The target is the bacillithiol system redox-active protein YtxJ from a Flavobacteriaceae bacterium: MGLFDIFSKNEASTYKWNFIESTEALSFVIEQSENKTVVLVKHSTRCGISASVLRKLEAKIAEIEYPDHLFCMIKVIENREVSNEVVSRFGVQHESPQLLVLKNKAVQRHGSHYDVLTIDF

The starting binder is a nanobody, numbered sequentially along its chain: QVQLAETGGGLVQPGGARTLSCAASESISSFRMMGWYRQAPGKPRELVAEIFRNDFAYYGDSLKGRFTISRDNAANTVNLQMNNLAPEDTALYYCNALRKVSSDYAEYWGQGTQVTVSS

A model of the two together, with the target as the first chain:
């Protein structure tokens, strides 16, 4: 057993993206917001700004543990119907990238573009 | 017009340390993000570090662990602490800031400060 193994066991955040690919999955995640903080991210696979912001957001999430959070992603080009349902359900104008914080089935905070990186959750 | 002024550049020995400072003509709390970029001769400008209003900091891939960006609201500066400097860190270092204007962003740049790491 090496000394580095002992001191290098430093747990980083274990977040994973839960991809929301149906309106039924969206409804399930909204229900989960009664027990967890849901971080719902809209990402465009055709937009360089969205990719850049996503990389930085992932670095931010990895800094600490979020045991009571659920990280969800909607790929807005591939799953347009889900993205539109978020607008219908919450009345938040669609933008990409966009981050919405859900608690108790309601949007607590949201931000778009570079503001995504300034939202606390 | 917003002015950004970098200080702290100069000649440094390999393995040395240096702190760059960026003073703004307006409150740094008015910017969504302030950061540092660098450009070595013949290379594209690259991100070194940026810090957001909520103190989230993001670093260029090769620079994490050696460089630390911080905000000093009392001095109205954003500072870059650079450690273990090597010749490949030789570059013109620019301060950068973003302010949200309506639905867009205004971007501001300083004139840059040269950091030269002797070989």

All structures and binding outcomes described here came from computational prediction rather than measurement.

The first mutant carried tryptophan in place of Arg32 in CDR1 and leucine in place of Tyr105 in CDR3. It was predicted to impair binding. Arg32 had formed a salt bridge with the target's Asp115, and Tyr105 had rested against the target's Tyr114. The mutant could not be placed reliably, and neither substitution could be singled out.

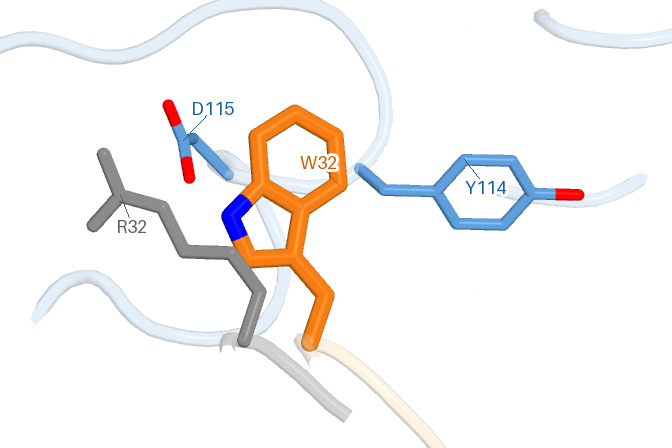
Tryptophan in place of Arg32 near the target's Tyr114 and Asp115, with the old side chain gray, the new one orange and target residues blue. Only one of the repeated predictions is pictured each time, with dashes for its possible hydrogen bonds; only those that persist from model to model count as bonds in the text.

Leucine in place of Phe56 in CDR2, with methionine in place of both Leu98 and Tyr105 in CDR3, gave a large predicted loss. Phe56 had lain against the target's Lys56, Lys60 and Leu117, while the other two met its Tyr114. No dependable complex emerged, perhaps because aliphatic chains could not replace the broad faces of two rings.

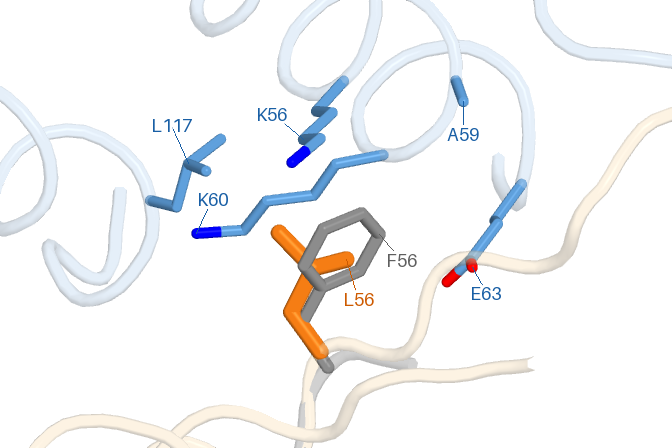
Leucine in place of Phe56, with the target's Lys56, Lys60 and Leu117.

Phenylalanine in place of Glu50 in CDR2 was predicted to diminish binding sharply. The glutamate had paired with Lys56 on a target helix. An uncharged ring cannot form that salt bridge, which may explain why this single substitution left the binding position uncertain.

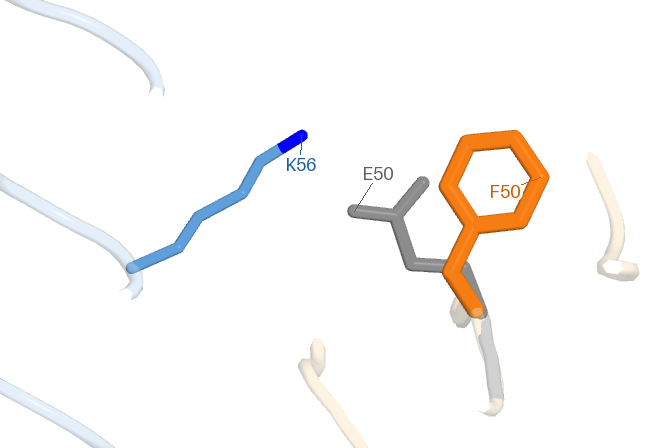
Phenylalanine in place of Glu50, with the target's Lys56.

Valine in place of Arg32 was predicted to boost binding greatly. Valine still touched the target's Asp115, but the salt bridge passed to the binder's Arg53. The binder's Asn54 also gained a hydrogen bond to the target's Asp120, and Tyr105 gained one to the backbone of the target's Ser112. A compact side chain may have let the surrounding loops settle closer. This mutant became the running best.

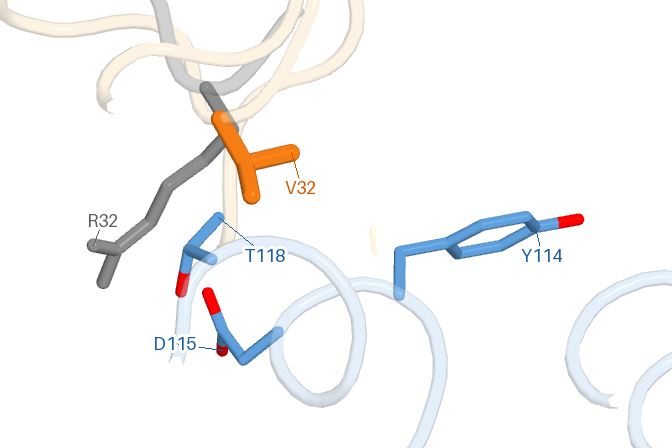
Valine in place of Arg32, with the target's Tyr114, Asp115 and Thr118.

The next mutant had threonine in place of Asn54 and phenylalanine in place of Tyr58, both in CDR2, and glycine in place of Leu98. The predicted effect was strongly negative. Threonine lacked the asparagine's hydrogen bonds to the target's Asp120 and to the backbone of Leu117 and Thr118. Phenylalanine preserved packing on the target's Lys56 and Ala59, but glycine left its Tyr114 without a former partner. The binder's Lys100 also lost its salt bridge to the target's Asp115.

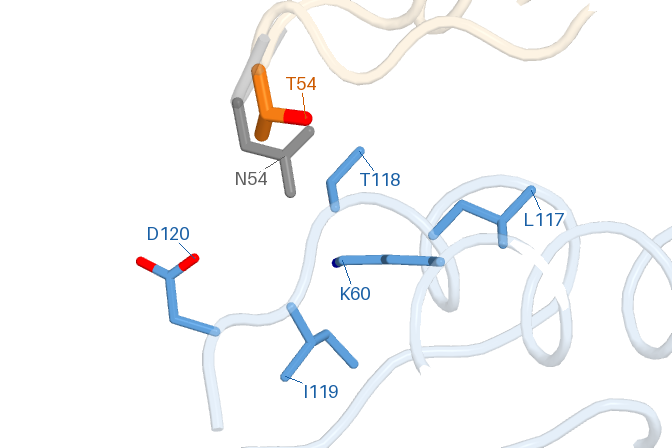
Threonine in place of Asn54, with the target's Leu117, Thr118 and Asp120.

Alanine in place of Val32, isoleucine in place of Arg53 and phenylalanine in place of Tyr105 were together expected to reduce affinity severely. All three gave up an interaction with the target's Asp115: packing for the valine, a salt bridge for the arginine and a hydrogen bond for the tyrosine. Their combined withdrawal from this acidic residue was a plausible cause.

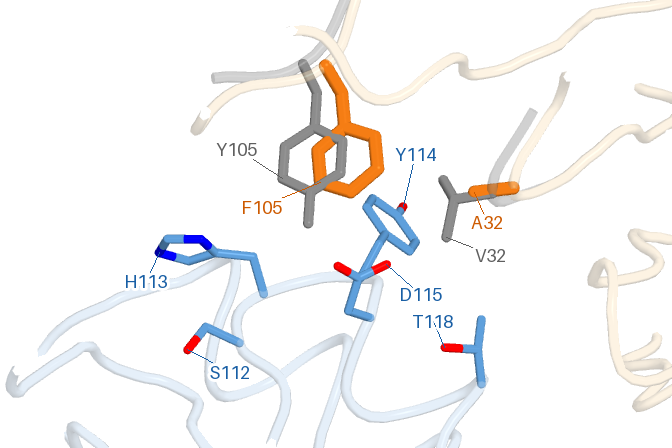
Phenylalanine in place of Tyr105 and alanine in place of Val32, with the target's Ser112, Tyr114, Asp115 and Thr118.

Valine in place of Ile28 in CDR1 left predicted binding essentially unchanged. Neither side chain made lasting contact with the target, so removing one carbon probably mattered little. The running best kept its isoleucine.

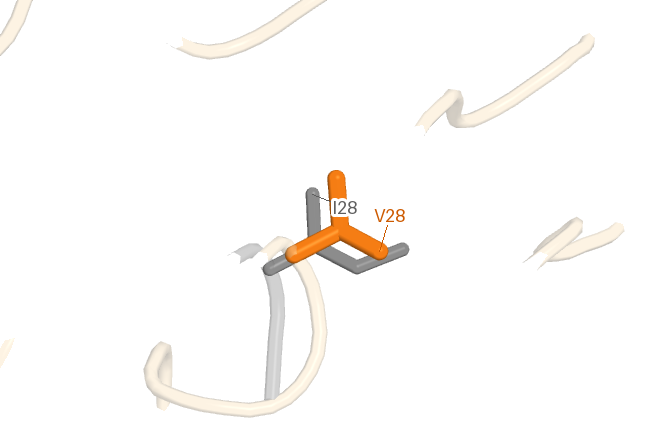
Valine in place of Ile28, with no target residue close enough to draw.

Glycine in place of Phe52, glutamate in place of Phe56 and arginine in place of Tyr58 produced a large predicted loss. These CDR2 rings had covered the target's Leu117, Thr118, Ala59, Lys56 and Lys60. No reliable complex was found without them, suggesting that new charges could not make up for so much nonpolar packing.

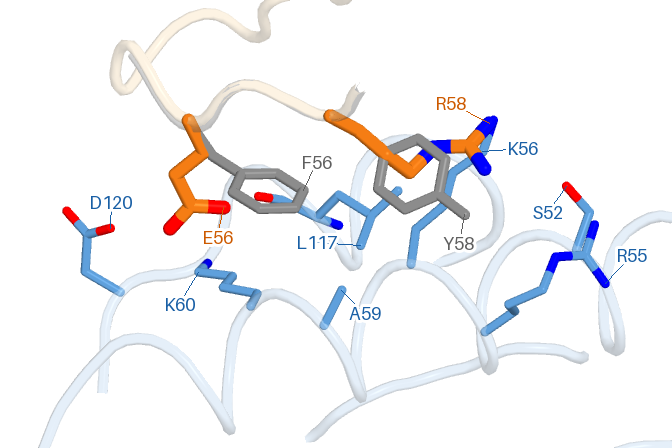
Arginine in place of Tyr58 and glutamate in place of Phe56, with the target's Arg55, Lys56, Lys60 and Leu117.

With isoleucine in place of Phe52 and asparagine in place of Tyr105, binding was predicted to be heavily impaired. The rings had engaged separate patches of the target, one at Leu117 and Thr118, the other from Ser112 to Asp115. The smaller replacements may have loosened both, though the modelled arrangement was too uncertain to show it.

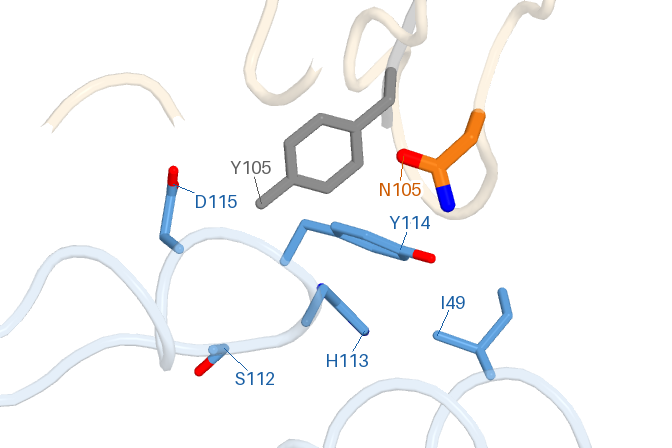
Asparagine in place of Tyr105, with the target's Ser112, His113, Tyr114 and Asp115.

Tyrosine in place of Asn54 was expected to reduce affinity greatly. It still touched the target's Thr118 but made none of the asparagine's hydrogen bonds, and the binder's Phe52 lost contact with that threonine. A bulky ring may have fitted poorly at this point in CDR2.

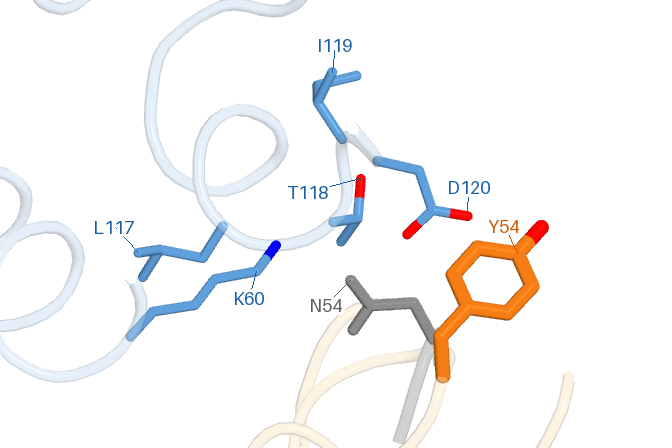
Tyrosine in place of Asn54, with the target's Leu117, Thr118 and Asp120.

For proline in place of Val32, leucine in place of Glu50 and serine in place of Ala57, the predicted effect was strongly negative. No trustworthy placement was obtained. Ala57 had only grazed the target's Glu63, and proline may have constrained CDR1. The loss of the charge facing the target's Lys56 was a likely contributor, since replacing Glu50 alone had a similar result.

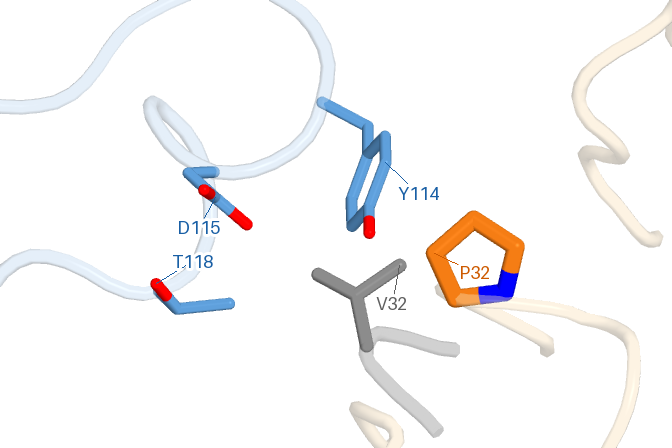
Proline in place of Val32, with the target's Tyr114, Asp115 and Thr118.

Glycine in place of Asn54, together with histidine in place of Arg99 and lysine in place of Glu107 in CDR3, was predicted to improve binding. None of the new residues held onto the target, and the asparagine's hydrogen bonds vanished, so the contacts did not explain the gain. Glycine can adopt turn conformations that are difficult for threonine or tyrosine, but its contribution was not isolated. All three substitutions entered the running best.

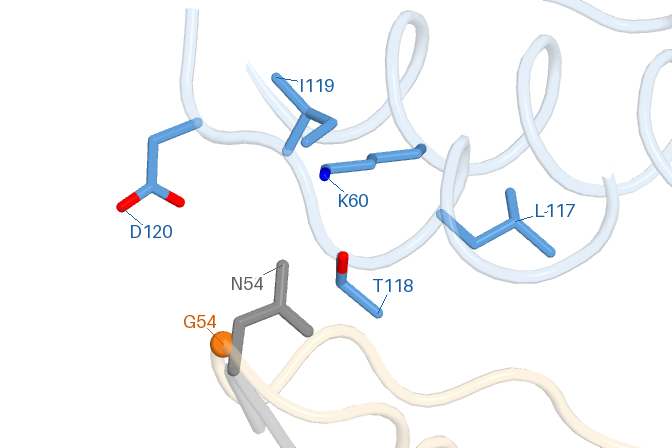
Glycine in place of Asn54, with the target's Leu117, Thr118 and Asp120.

A mutant with glutamate in place of Tyr58 and glutamine in place of Tyr105 was predicted to diminish binding sharply. Tyr58 had packed on the target's Lys56 and Ala59, and Tyr105 on its His113 and Tyr114. Flexible polar chains probably could not supply that packing, and the binder found no convincing position on the target.

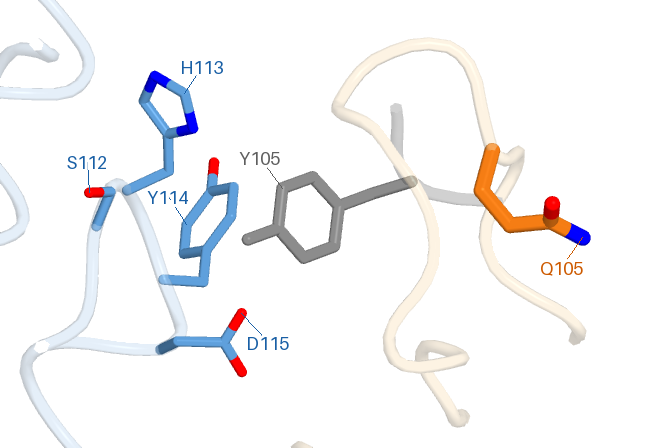
Glutamine in place of Tyr105, with the target's Ser112, His113, Tyr114 and Asp115.

Leucine in place of Phe31 in CDR1 and isoleucine in place of Leu98 gave a predicted gain. Position 31 stayed out of the interface, and isoleucine met the target's Tyr114 as leucine had. The binder's Lys107 now packed against that tyrosine and hydrogen-bonded to it, while Tyr105 added packing on the target's Asp115. The pair may have seated CDR3 more snugly, and both were carried forward in the running best.

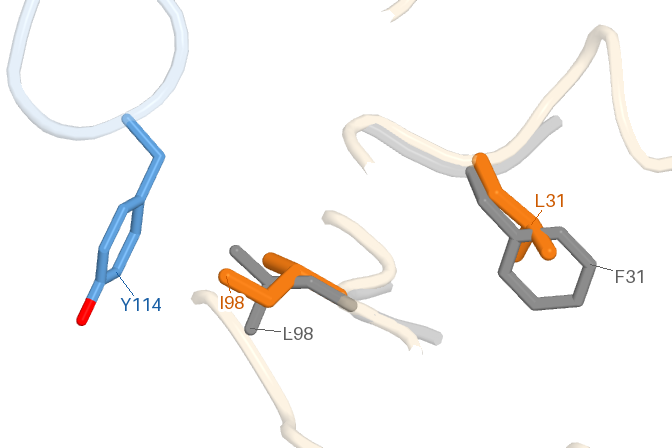
Isoleucine in place of Leu98 and leucine in place of Phe31, with the target's Tyr114.

Proline in place of Ala57 was predicted to impair binding. The alanine's faint contact with the target's Glu63 disappeared, as did the packing of the binder's Phe56 on that residue. Proline's restricted backbone may have shifted the neighboring ring.

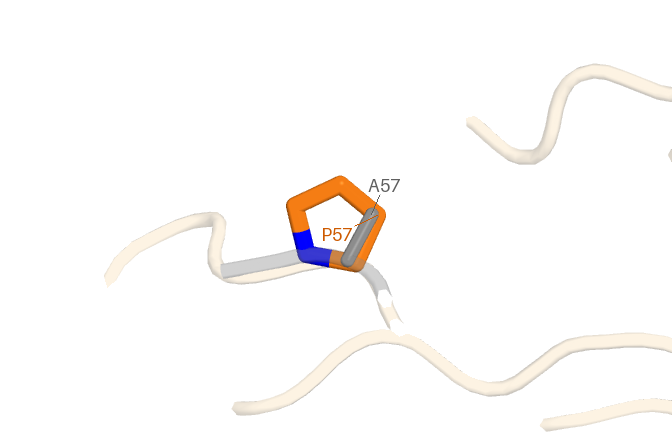
Proline in place of Ala57, with no target residue close enough to draw.

Asparagine in place of Arg53 and arginine in place of Tyr105 brought a large predicted loss. Asparagine kept contact with the target's Thr118 but could not form the salt bridge to Asp115. The new arginine found no steady partner, and the binder's Lys100 and Lys107 lost their hold on the target's Asp115 and Tyr114, respectively. The tyrosine ring may have been anchoring much of CDR3.

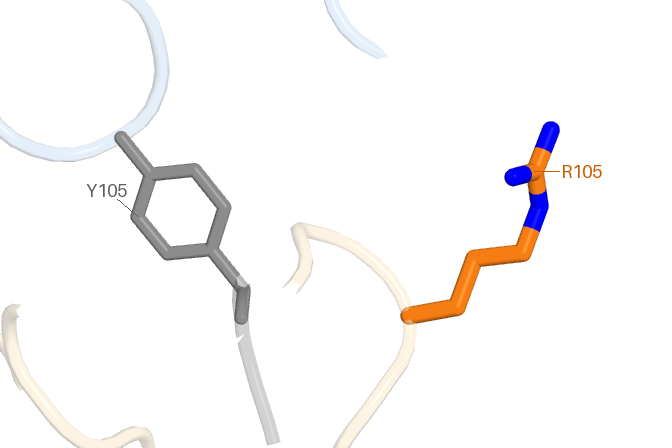
Arginine in place of Tyr105, with no target residue close enough to draw.

Tryptophan in place of both Phe52 and Phe56 had a roughly neutral predicted effect. Trp52 reached the target's Tyr114 as well as Leu117, and Trp56 added packing on the target's Ala59 and a hydrogen bond to its Glu63. There seemed to be room for larger rings but no net benefit, and the phenylalanines stayed.

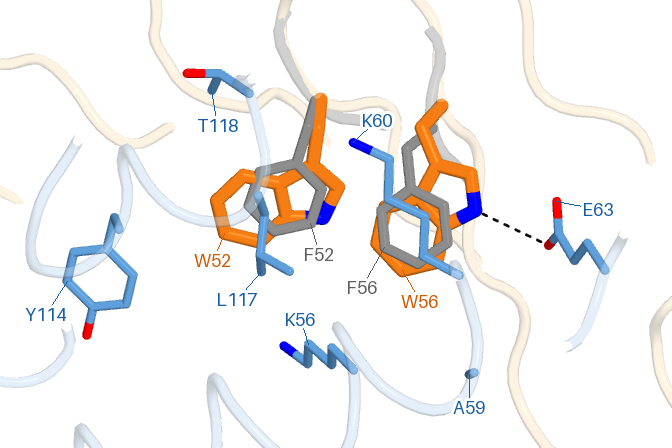
Tryptophan in place of Phe56 and Phe52, with the target's Ala59, Glu63, Tyr114 and Leu117.

Tyrosine in place of Phe52, lysine in place of Arg53 and phenylalanine in place of Tyr105 were expected to leave affinity about the same. Tyr52 kept the contact with the target's Leu117, and Phe105 packed on its His113, Tyr114 and Asp115. Position 105 lost its hydrogen bonds and position 53 its salt bridge, suggesting that ring packing mattered more in this setting. The running best was retained.

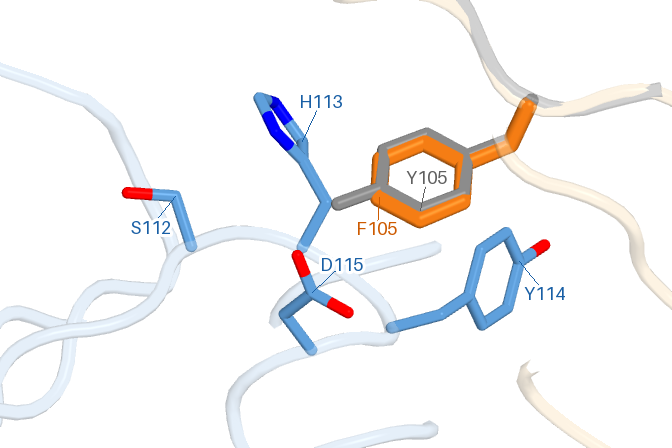
Phenylalanine in place of Tyr105, with the target's Ser112, His113, Tyr114 and Asp115.

Tyrosine in place of Phe56 and arginine in place of Tyr105 were predicted to impair binding severely. Tyr56 preserved the old packing and added hydrogen bonds to the backbone of the target's Lys56 and Lys60. Arg105 again failed to engage, and the binder's Lys107 again left the target's Tyr114, making the arginine the likelier cause.

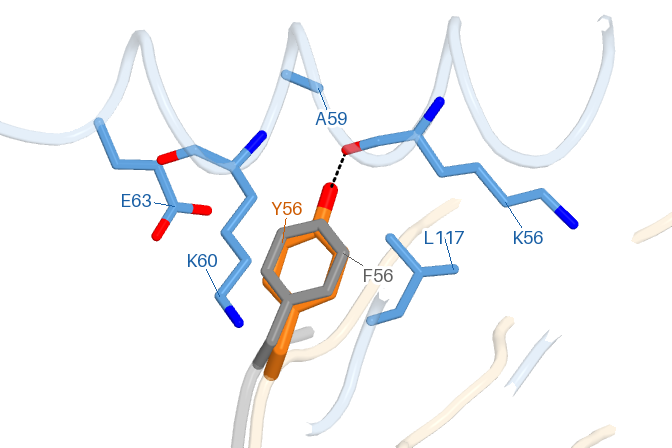
Tyrosine in place of Phe56, with the target's Lys56, Lys60, Glu63 and Leu117.

The best design overall carried Leu31, Val32, Gly54, Ile98, His99 and Lys107. It had a confidently modelled interface and a large predicted gain over the starting binder. Its sequence was: QVQLAETGGGLVQPGGARTLSCAASESISSLVMMGWYRQAPGKPRELVAEIFRGDFAYYGDSLKGRFTISRDNAANTVNLQMNNLAPEDTALYYCNAIHKVSSDYAKYWGQGTQVTVSS

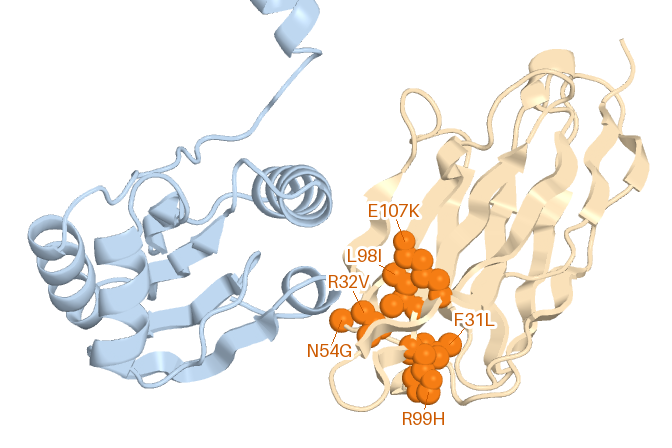
The final complex, with the target pale blue, the binder pale orange and side chains that differ from the start shown as orange spheres.

The predictions favored aromatic side chains at binder positions 52, 56 and 58, covering the target's Leu117 and the helical face from Arg55 to Glu63, with the binder's Glu50 opposite the target's Lys56. Around the target's Tyr114 they favored a ring at binder position 105, a branched aliphatic residue at 98 and compact valine at 32, the only substitution that gave a predicted gain on its own. The binder's Arg53 and Lys100 paired with the target's Asp115, although the Arg53 salt bridge was not always needed, and Lys107 added contact with the target's Tyr114.

Exchanges between aromatic residues at binder positions 52, 56 and 105 could be tolerated, and glycine was accommodated at 54, but extra hydrogen bonds did not guarantee a predicted gain. The predictions disfavored removing the charge at 50, placing tyrosine at 54 or proline at 57, and every combination that traded an interface ring for a nonaromatic side chain.